The starting design is a 67-residue minibinder set against a DUF922 domain-containing protein from Weeksellaceae.

Target sequence: MRILNFLLIFVSLSCFAQKIEWTEGYKLTPSDFGGKNPNIQTEKAAGSMISLEYRVLSTSIWTGKIKVKIFPTFDRETSWIQQEYISDYLLNHEQKHFDIAKIYADKLQKIVNENIKTTEDFNENFQRLYNDIYDEYYAFQLTYDLETNHGLNIAKQKDYDLKISELLKNCNNK

Starting design: MSSEDEILELAKAIFDSLLKSALADDDDDDEVEVEVESATIEEDGDDVLLKIDIVMRKRRYRDFEFN

Modelled complex:
Amino acid sequence: MRILNFLLIFVSLSCFAQKIEWTEGYKLTPSDFGGKNPNIQTEKAAGSMISLEYRVLSTSIWTGKIKVKIFPTFDRETSWIQQEYISDYLLNHEQKHFDIAKIYADKLQKIVNENIKTTEDFNENFQRLYNDIYDEYYAFQLTYDLETNHGLNIAKQKDYDLKISELLKNCNNK
Amino acid sequence: MSSEDEILELAKAIFDSLLKSALADDDDDDEVEVEVESATIEEDGDDVLLKIDIVMRKRRYRDFEFN
């Protein structure tokens, strides 16, 4: 029996080398911020483009069993940093944005593993589960920036550094 | 009709349903991108797998501000 390989052509300008997945032990560096500042008169020192992505890895044609991966990415092509403000402190603040995305990617992955077994489960329920977690994730990101005053509140930044580190540690227990 | 043709039709139907599900997001507040990076069909014992890289993104800038 001969199986035909379907190659679906995609296009994408965004190759994976321009987007990076969160990996343990990797910390963002200034070279990861390859984008241009989008606004000449901004008071902002940096901007990070972070996505919560999913990938369907496989599905069985006969049984419908599905495998889904949830992961965050950092876009090096559009994330930017003003050179005169580069510091370890600023890089740490942006790193925490990426760490928050990892926490919520892992939370969604657990929910998917428990609730999405088949293509039918995916088509019926996945988008709702994704959106519910994305709303939680987005609220945490907004609260992080609000309470740290976008990194300018050093005491709050330190509190969040500890909080986020502990949340990441709990994700890795699986 | 050959069994290979039947497998291909099933794979196409599954792929179309997954893509339709991914495109059905109606959240107007977010930037949403959908990419299909690859799709292949492989045998796995008595099973046949559709291997798919469908990627969906919701994106927002996160900023460090100066005051």
């Amino acid at each position: 029996m001969r199986i035909l390989n379907f190659l679906l052509i995609f296009v994408s300008l965004s190759c994976f080398a321009q987007k990076i997945e969160w990996t343990e032990g990797y910390k963002l560096t200034p070279s990861d911020f390859g984008g241009k500042n989008p606004n000449i008169q901004t008071e902002k020192a940096a901007g990070s483009m972070i996505s919560l992505e999913y990938r369907v890895l496989s599905t069985s044609i006969w049984t419908g069993k599905i495998k889904v991966k949830i992961f965050p990415t950092f876009d090096r092509e559009t994330s930017w940093i003003q050179q005169e403000y580069i510091s370890d402190y600023l890089l740490n603040h942006e790193q925490k944005h990426f760490d928050i995305a990892k926490i919520y990617a892992d939370k969604l992955q657990k929910i998917v593993n428990e609730n999405i077994k088949t293509t039918e489960d995916f088509n019926e329920n996945f988008q709702r589960l994704y959106n519910d977690i994305y709303d939680e994730y987005y609220a945490f990101q907004l609260t992080y920036d609000l309470e740290t005053n976008h990194g300018l509140n050093i005491a709050k930044q330190k509190d969040y550094d500890l909080k986020i580190s502990e949340l990441l540690k709990n994700c890795n227990n699986k | 009709m050959s069994s290979e043709d039947e497998i291909l039709e099933l794979a196409k139907a599954i792929f179309d349903s997954l893509l339709k599900s991914a495109l059905a997001d109606d959240d107007d507040d977010d930037e949403v991108e959908v990419e299909v990076e690859s799709a292949t069909i492989e045998e796995d014992g008595d099973d046949v797998l559709l291997k798919i890289d469908i990627v969906m993104r919701k994106r927002r800038y996160r900023d460090f501000e100066f005051n």

The binder's first helix lies against target Ile61, Trp62, Thr119 and Phe122. Its third and fourth strands run alongside the target strand that carries Tyr54 and Thr59, and its C-terminus reaches target Lys44 and Leu152. All structures and binding effects described here come from prediction, not measurement.

Each design is made from, and compared with, the current lead, which at first is the starting design. Mutated residues belong to the binder, and the partners they touch belong to the target.

## Design 1

The mutations are Asp25 to Gln in the helix, Val55 to Ser in the fourth strand and Asn67 to Pro at the C-terminus. The old residues rest on target Gln127, Glu53 and Leu152, respectively. Predicted binding is essentially unchanged, and the lead stays. Gln25 and Ser55 only graze the target, while Pro67 keeps Leu152, which binder Phe66 now touches too.

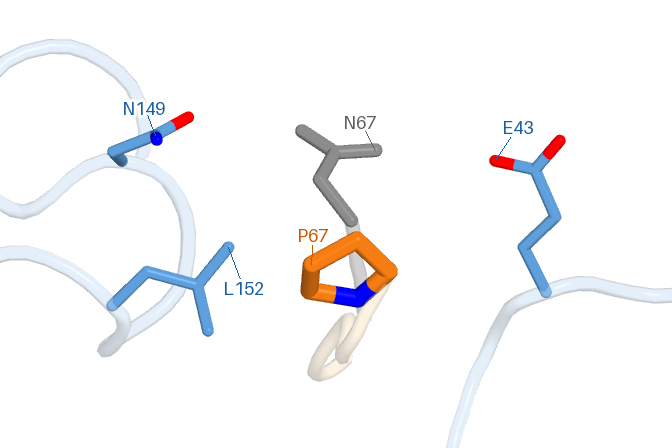
Asn67 to Pro near target Glu43, Asn149 and Leu152, with the old side chain gray, the new one orange and target residues blue. Dashes in these pictures mark polar contacts in a single prediction; the description keeps to bonds found in a majority of the models.

## Design 2

Leu10 to Arg and Val48 to Ile alter helix and strand residues that lie on target Ile61 and Trp62, while Glu65 to Ser alters a fourth-strand residue against Lys44. The modelled interaction gets stronger, making this the current lead. Arg10 and Ile48 keep their partners, binder Glu6 joins them on Trp62, and Ser65 makes only glancing contacts. Arginine's long stem can pack much as leucine does, and serine removes a charge near target Glu94, but the effects cannot be separated.

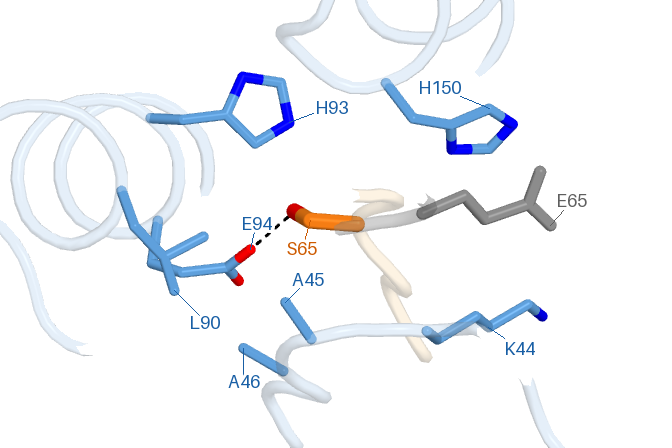
Glu65 to Ser among target Lys44, Ala46, Glu94 and His150.

## Design 3

Ser21 becomes Gly, Glu35 becomes Asn and Arg60 becomes Phe. Ser21 brushes target Phe122, Asn123 and Gln127; Glu35, in the first strand, hydrogen-bonds to Ser14; Arg60 skims Met49, Ile50 and Tyr134. The set is predicted to impair binding and is dropped. Positions 21 and 35 lose contact, and Phe60 packs no more closely than arginine. The lost bond may matter, as may glycine's tendency to loosen a helix.

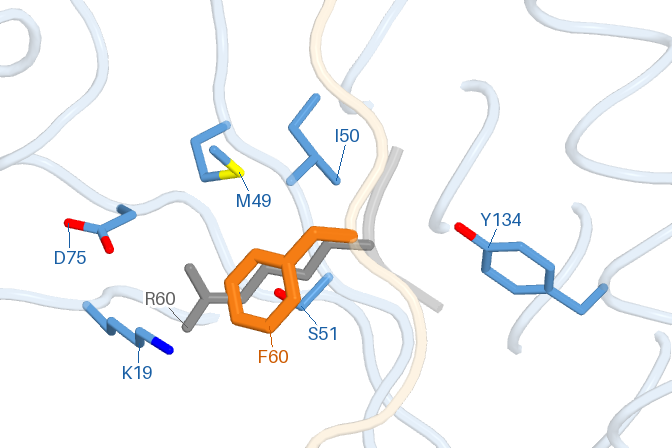
Arg60 to Phe near target Met49, Ile50 and Tyr134.

## Design 4

Here the mutations are Arg10 to His, Leu18 to Ile and Glu35 to Met. Arg10 covers target Ile61 and Trp62, the helix's Leu18 lies on Thr119 and Phe122, and Glu35 bonds to Ser14. Predicted binding is weaker, so the lead stands. Ile18 adds Val56 to its partners, but Met35 loses contact, and both His10 and binder Glu6 leave Trp62. Those losses plausibly outweigh the gain.

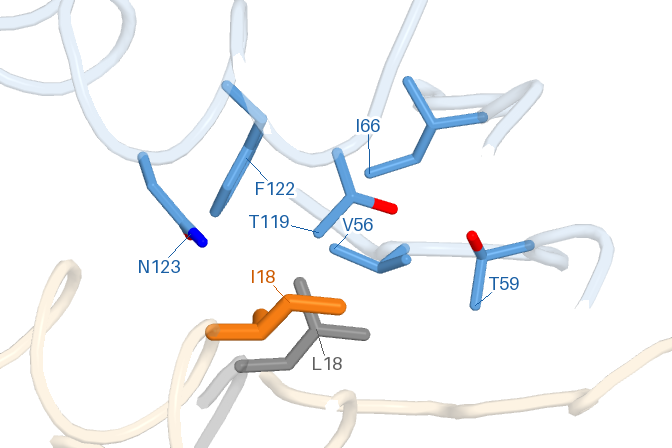
Leu18 to Ile beside target Val56, Thr119 and Phe122.

## Design 5

Arg10 to Leu and Ser65 to Glu restore starting residues, one on target Ile61 and Trp62, the other loosely beside Lys44 and His150. The modelled interaction weakens, and neither is kept. Leu10 holds its partners, but binder Glu6 leaves Trp62, and Glu65 packs on Lys44 and His150 with its charge near target Glu43. At least one of Arg10 and Ser65 therefore appears useful, the serine perhaps by avoiding repulsion.

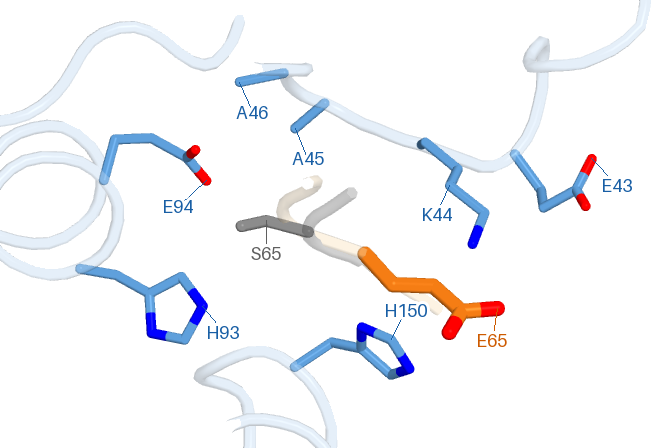
Ser65 to Glu near target Glu43, Lys44 and His150.

## Design 6

Arg57 to Ser shortens a fourth-strand residue that forms a salt bridge with target Glu53 but lies near the like-charged Lys19. Phe66 to Tyr alters a terminal-loop residue on Lys44 and Leu152. Predicted binding hardly moves, and the lead remains. Ser57 sheds both attraction and repulsion, which may offset each other. Tyr66 adds contact with Glu43 and a backbone hydrogen bond to His150, without net benefit.

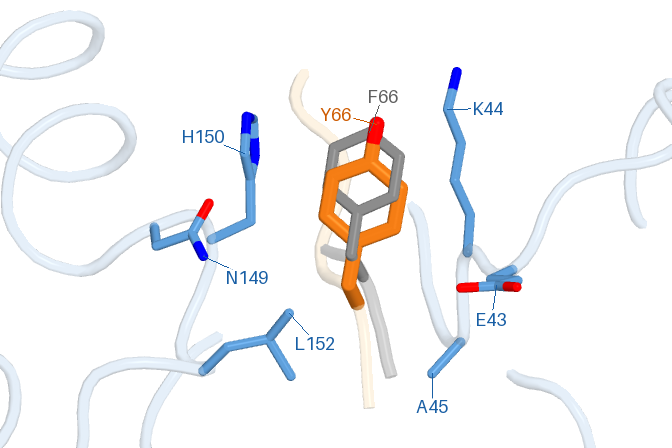
Phe66 to Tyr beside target Glu43, Lys44, His150 and Leu152.

## Design 7

This design combines Glu6 to Lys, Leu18 to Ile and Phe66 to Tyr. Glu6 touches target Trp62, Leu18 touches Thr119 and Phe122, and Phe66 touches Lys44 and Leu152. The modelled interaction holds level, leaving the lead in place. Lys6 loses contact, while Ile18 and Tyr66 gain neighbours. Isoleucine seems tolerated at 18, which shifts suspicion in design 4 toward positions 10 and 35.

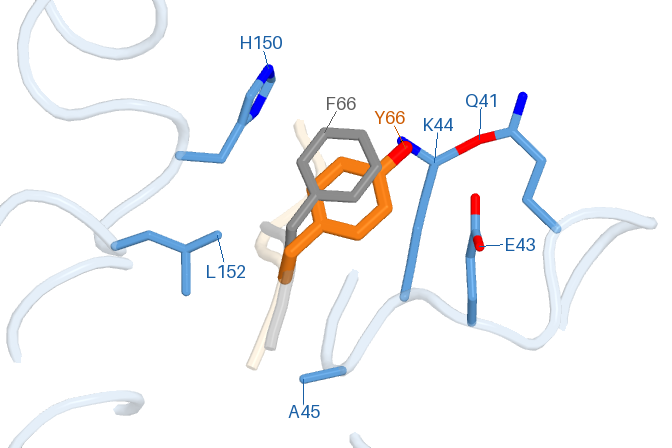
Phe66 to Tyr with target Glu43, Lys44, His150 and Leu152.

## Design 8

Glu35 to Gln changes the partner of target Ser14, and Ile41 to Lys changes a second-strand residue resting on Phe6. The pair is predicted to impair binding and is not kept. Neither new residue holds a contact, and binder Ile48 slips off Trp62. Lysine is a poor substitute in nonpolar packing, though Glu35 may also matter: each replacement of it has accompanied weaker predicted binding, always alongside other mutations.

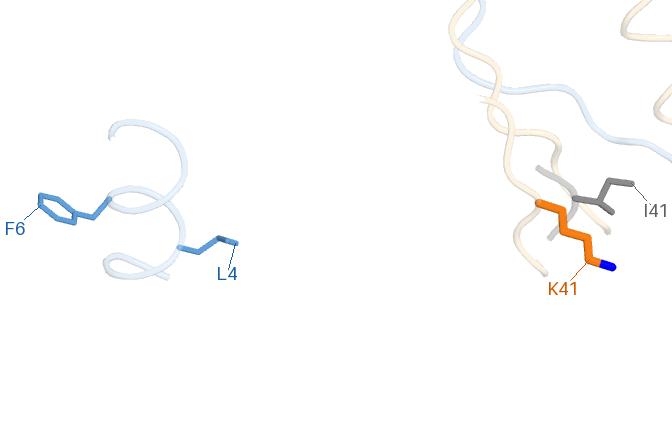
Ile41 to Lys near target Leu4 and Phe6.

## Design 9

The mutations are Ser21 to Thr, Asp25 to Gln and Arg60 to Ala. All three old residues touch lightly: Ser21 around target Asn123, Asp25 at Gln127, and Arg60 around Ile50. Predicted binding is stronger, and this becomes the current lead. Thr21 packs on Phe122 and hydrogen-bonds to Asn123; Gln25 packs on Gln127 and Tyr130 and bonds to Asn131; Ala60 pairs its backbone with Ile50. Slightly larger polar residues may bridge the gap between helices, while alanine may let the strands close. Gln25 brought no gain in design 1, so context probably matters.

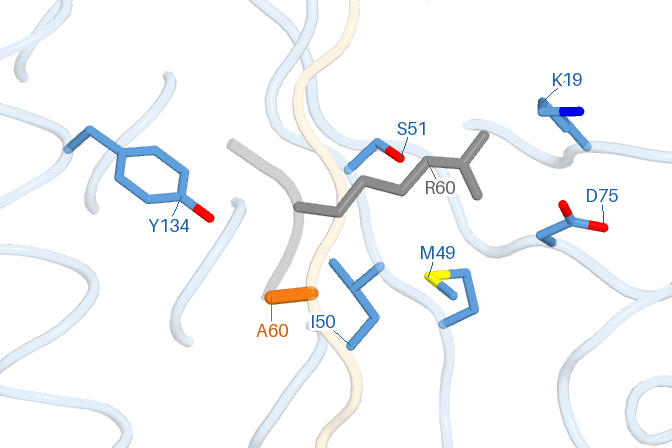
Arg60 to Ala near target Met49, Ile50 and Tyr134.

## Design 10

Leu18 to Ala, Lys58 to Ala and Tyr61 to Ser all shorten side chains. Leu18 lies on target Thr119 and Phe122; in the fourth strand, Lys58 lies on Tyr130 and Tyr134, and Tyr61 on Met49. Predicted binding is far weaker, and the design is discarded. No reliable bound arrangement emerges, so new contacts cannot be described. Removing packing at three sites at once is the likely cause.

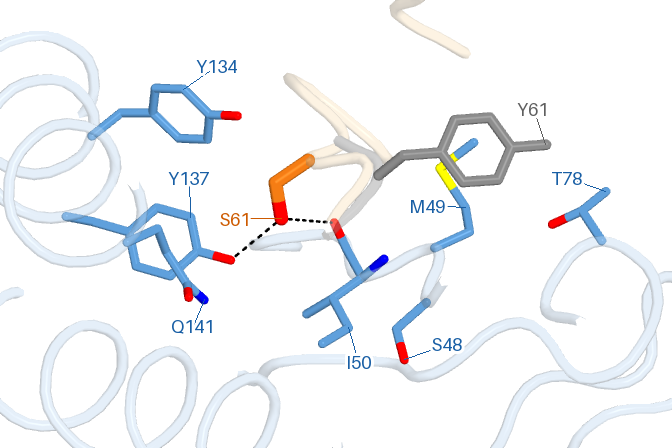
Tyr61 to Ser near target Ser48, Met49 and Thr78.

## Design 11

Ile14 to Thr and Phe15 to Met change neighbours in the helix. Ile14 rests on target Thr59 and Ile61, whereas Phe15 has no lasting partner. The modelled interaction gets weaker, and the lead is retained. Thr14 loses Ile61, Met15 stays out of contact, and the bond from binder Gln25 to Asn131 disappears, although binder Tyr61 gains contacts. Threonine may be too small and polar here, or Phe15 may support the binder's own fold.

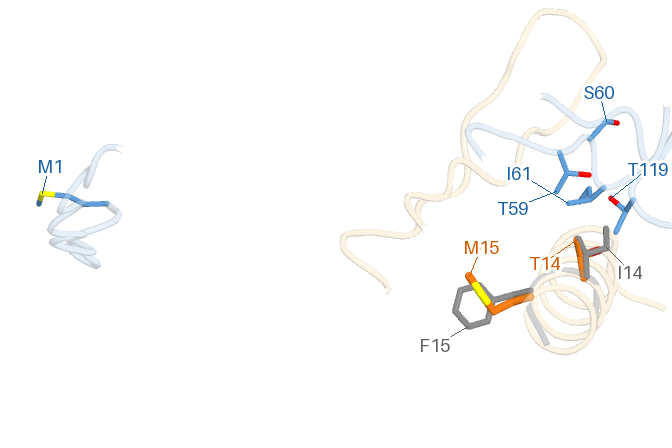
Ile14 to Thr and Phe15 to Met near target Thr59, Ile61 and Thr119.

## Design 12

Ile52 to Pro alters the loop between the third and fourth strands, against target Val56. Phe66 to Lys alters a residue that pairs its backbone with Glu43 and touches Ala45, Tyr85 and Leu152. Predicted binding is much stronger, and the design takes over as the current lead. Pro52 keeps Val56. Lys66 gives up Leu152 but packs along Glu43 and Lys44 and adds hydrogen bonds to Gln82 and the Thr42 backbone. Proline may stiffen the loop in a useful shape, and lysine may suit these polar surroundings; either could supply the gain.

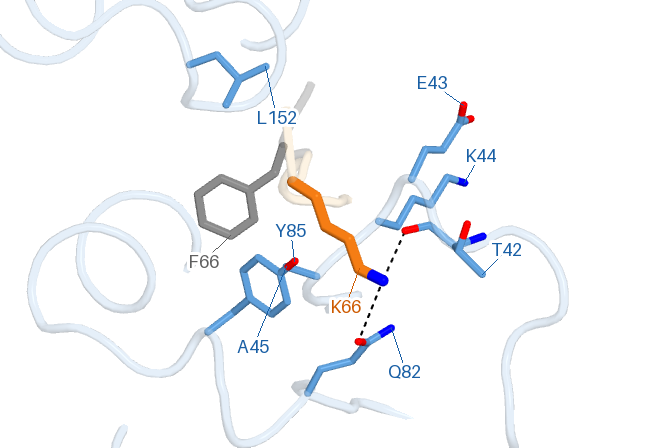
Phe66 to Lys among target Thr42, Glu43, Gln82 and Tyr85.

## Design 13

Leu18 becomes Phe, Glu37 becomes Asp and Phe64 becomes Gln. Leu18 contacts target Thr119 and Phe122, Glu37 grazes Arg55 from a loop, and Phe64, in the fourth strand, nestles among Tyr89, Leu90, His93 and Gly151. The modelled interaction weakens sharply, so the lead stays. Gln64 keeps its backbone pairing but loses Tyr89 and Gly151, and Asp37 loses contact. Phe18 touches more residues, yet binder Thr21 and Ala24 lose contacts nearby. An underfilled pocket at 64 and crowding at 18 are both plausible.

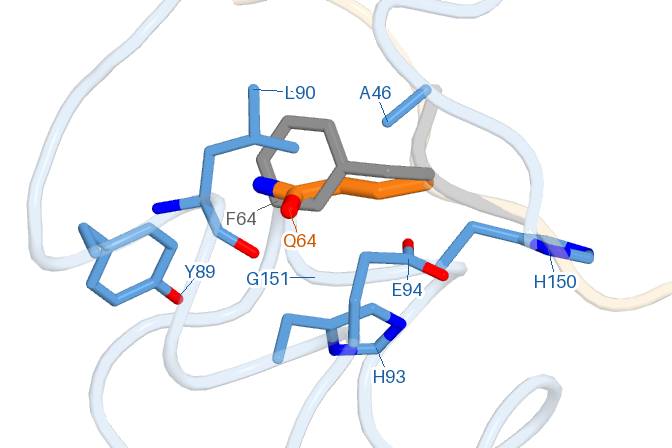
Phe64 to Gln among target Tyr89, Leu90, His93 and Gly151.

## Design 14

The mutations are Arg10 to Phe, Arg57 to Gln and Lys66 to Glu. Arg10 covers target Ile61 and Trp62, Arg57 bridges to Glu53, and Lys66 engages Thr42 through Ala45, Gln82 and Tyr85. Together they are predicted to impair binding greatly, and none is kept. Phe10 loses Ile61, Gln57 trades its salt bridge for a hydrogen bond to Lys19, and Glu66 retains only Lys44. Since design 6 tolerated losing that bridge, suspicion falls more on positions 10 and 66, where an acid may be repelled by target Glu43.

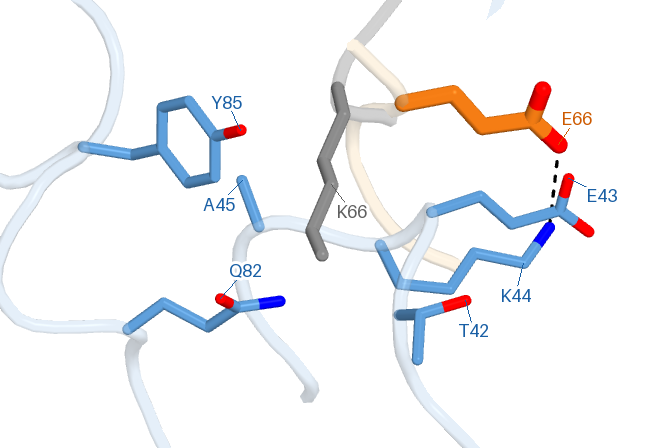
Lys66 to Glu near target Glu43, Lys44, Gln82 and Tyr85.

## Design 15

Tyr61 to Trp enlarges a ring lying on target Gly47, Ser48 and Met49 and bonded to the Thr78 backbone. Lys66 to Leu replaces the hydrogen-bond partner of Thr42 and Gln82. Predicted binding stays about the same, as does the lead. Trp61 loses its bond but reaches Trp80. Leu66 also loses those side-chain bonds, yet keeps the packing and the backbone pairing with Glu43. Unless tryptophan masks a loss, fit seems to matter more at 66 than positive charge.

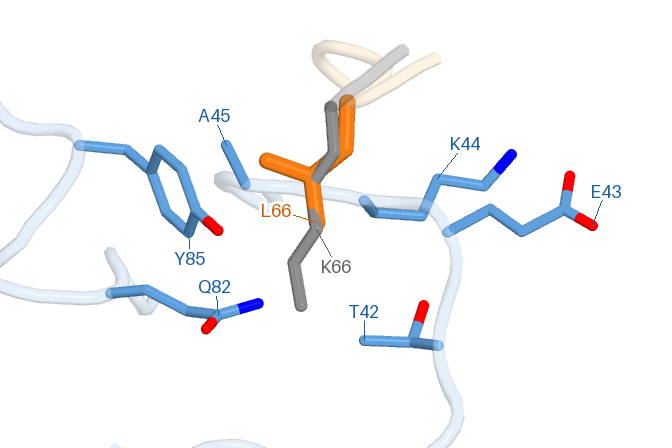
Lys66 to Leu beside target Glu43, Lys44, Ala45 and Tyr85.

## Design 16

Glu37 to Gln, Asp47 to Gly and Pro52 to Leu change residues that graze target Arg55, hydrogen-bond to Ser60 and rest on Val56, respectively. The modelled interaction becomes far weaker, and all three are dropped. Gln37 and Gly47 lose contact, whereas Leu52 keeps Val56 and adds a backbone bond to Leu57. Glycine and the loss of proline could loosen both ends of the third strand, an effect that contacts alone would not reveal.

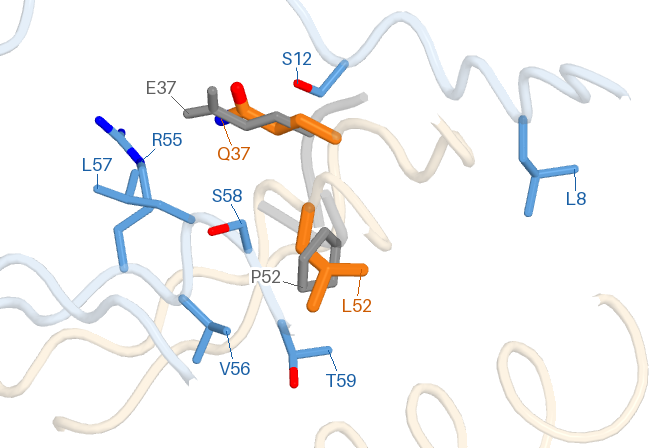
Pro52 to Leu and Glu37 to Gln near target Arg55, Val56 and Leu57.

## Design 17

Glu37 to Tyr replaces a light contact with target Arg55, and Ile48 to Val trims a residue that packs and pairs with Ile61. Predicted binding shows no real change, and the lead holds. Tyr37 also just skims Arg55, while Val48 keeps Ile61 and picks up Trp62. Both positions appear to allow some variation.

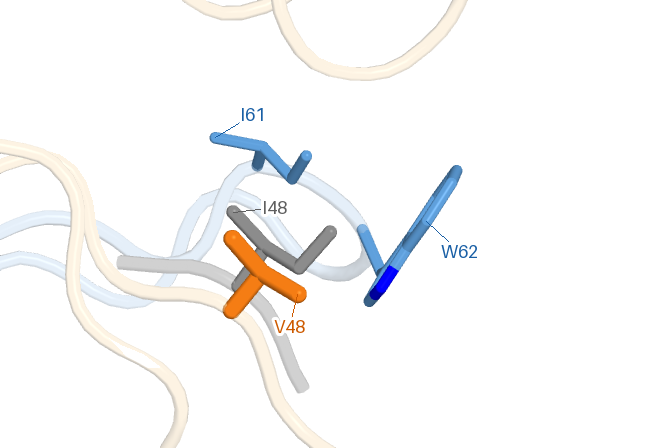
Ile48 to Val against target Ile61 and Trp62.

## What the target favors

Design 12 is the best overall, with a confidently modelled interface and far stronger predicted binding than the start. It carries Arg10, Thr21, Gln25, Ile48, Pro52, Ala60, Ser65 and Lys66.

Final design: MSSEDEILERAKAIFDSLLKTALAQDDDDDEVEVEVESATIEEDGDDILLKPDIVMRKRAYRDFSKN

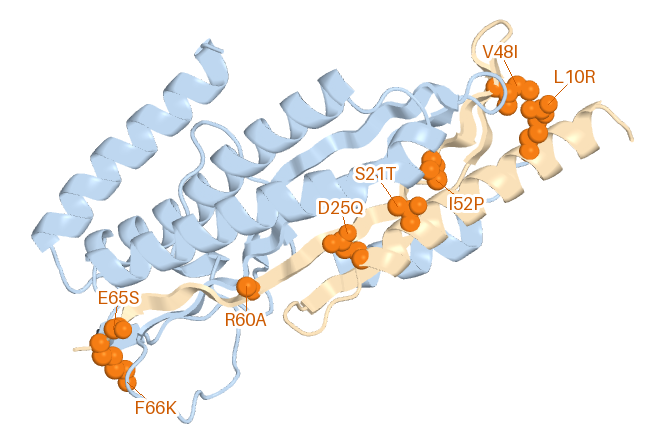
The final complex, with the target pale blue, the binder pale orange and side chains that differ from the start as orange spheres.

The predictions favor a binder whose strands pair with the target backbone along much of the stretch from Glu43 to Ile61, with a helix packed alongside. Because mutations came in groups, the preferences at single positions are inferences.

In the helix, they favor Arg10 over target Ile61 and Trp62, a nonpolar residue at 14, a medium aliphatic one at 18 against Phe122, and Thr21 and Gln25 bonding to Asn123 and Asn131. Along the strands, they favor Asp47 beside target Ser60, valine or isoleucine at 48, proline in the loop at 52, the long stem of Lys58 on Tyr130 and Tyr134, and small residues at 60 and 65. Aromatic rings suit position 61, over target Met49, and position 64, against Tyr89, Leu90 and His93. Lysine or leucine fits at 66.

The predictions argue against acids at 65 or 66 near target Glu43, glycine at 21 or 47, and shrinking the main packing residues or making them polar. They also suggest caution in replacing binder Glu35 or Ile41, and in enlarging a side chain merely to touch more of the target.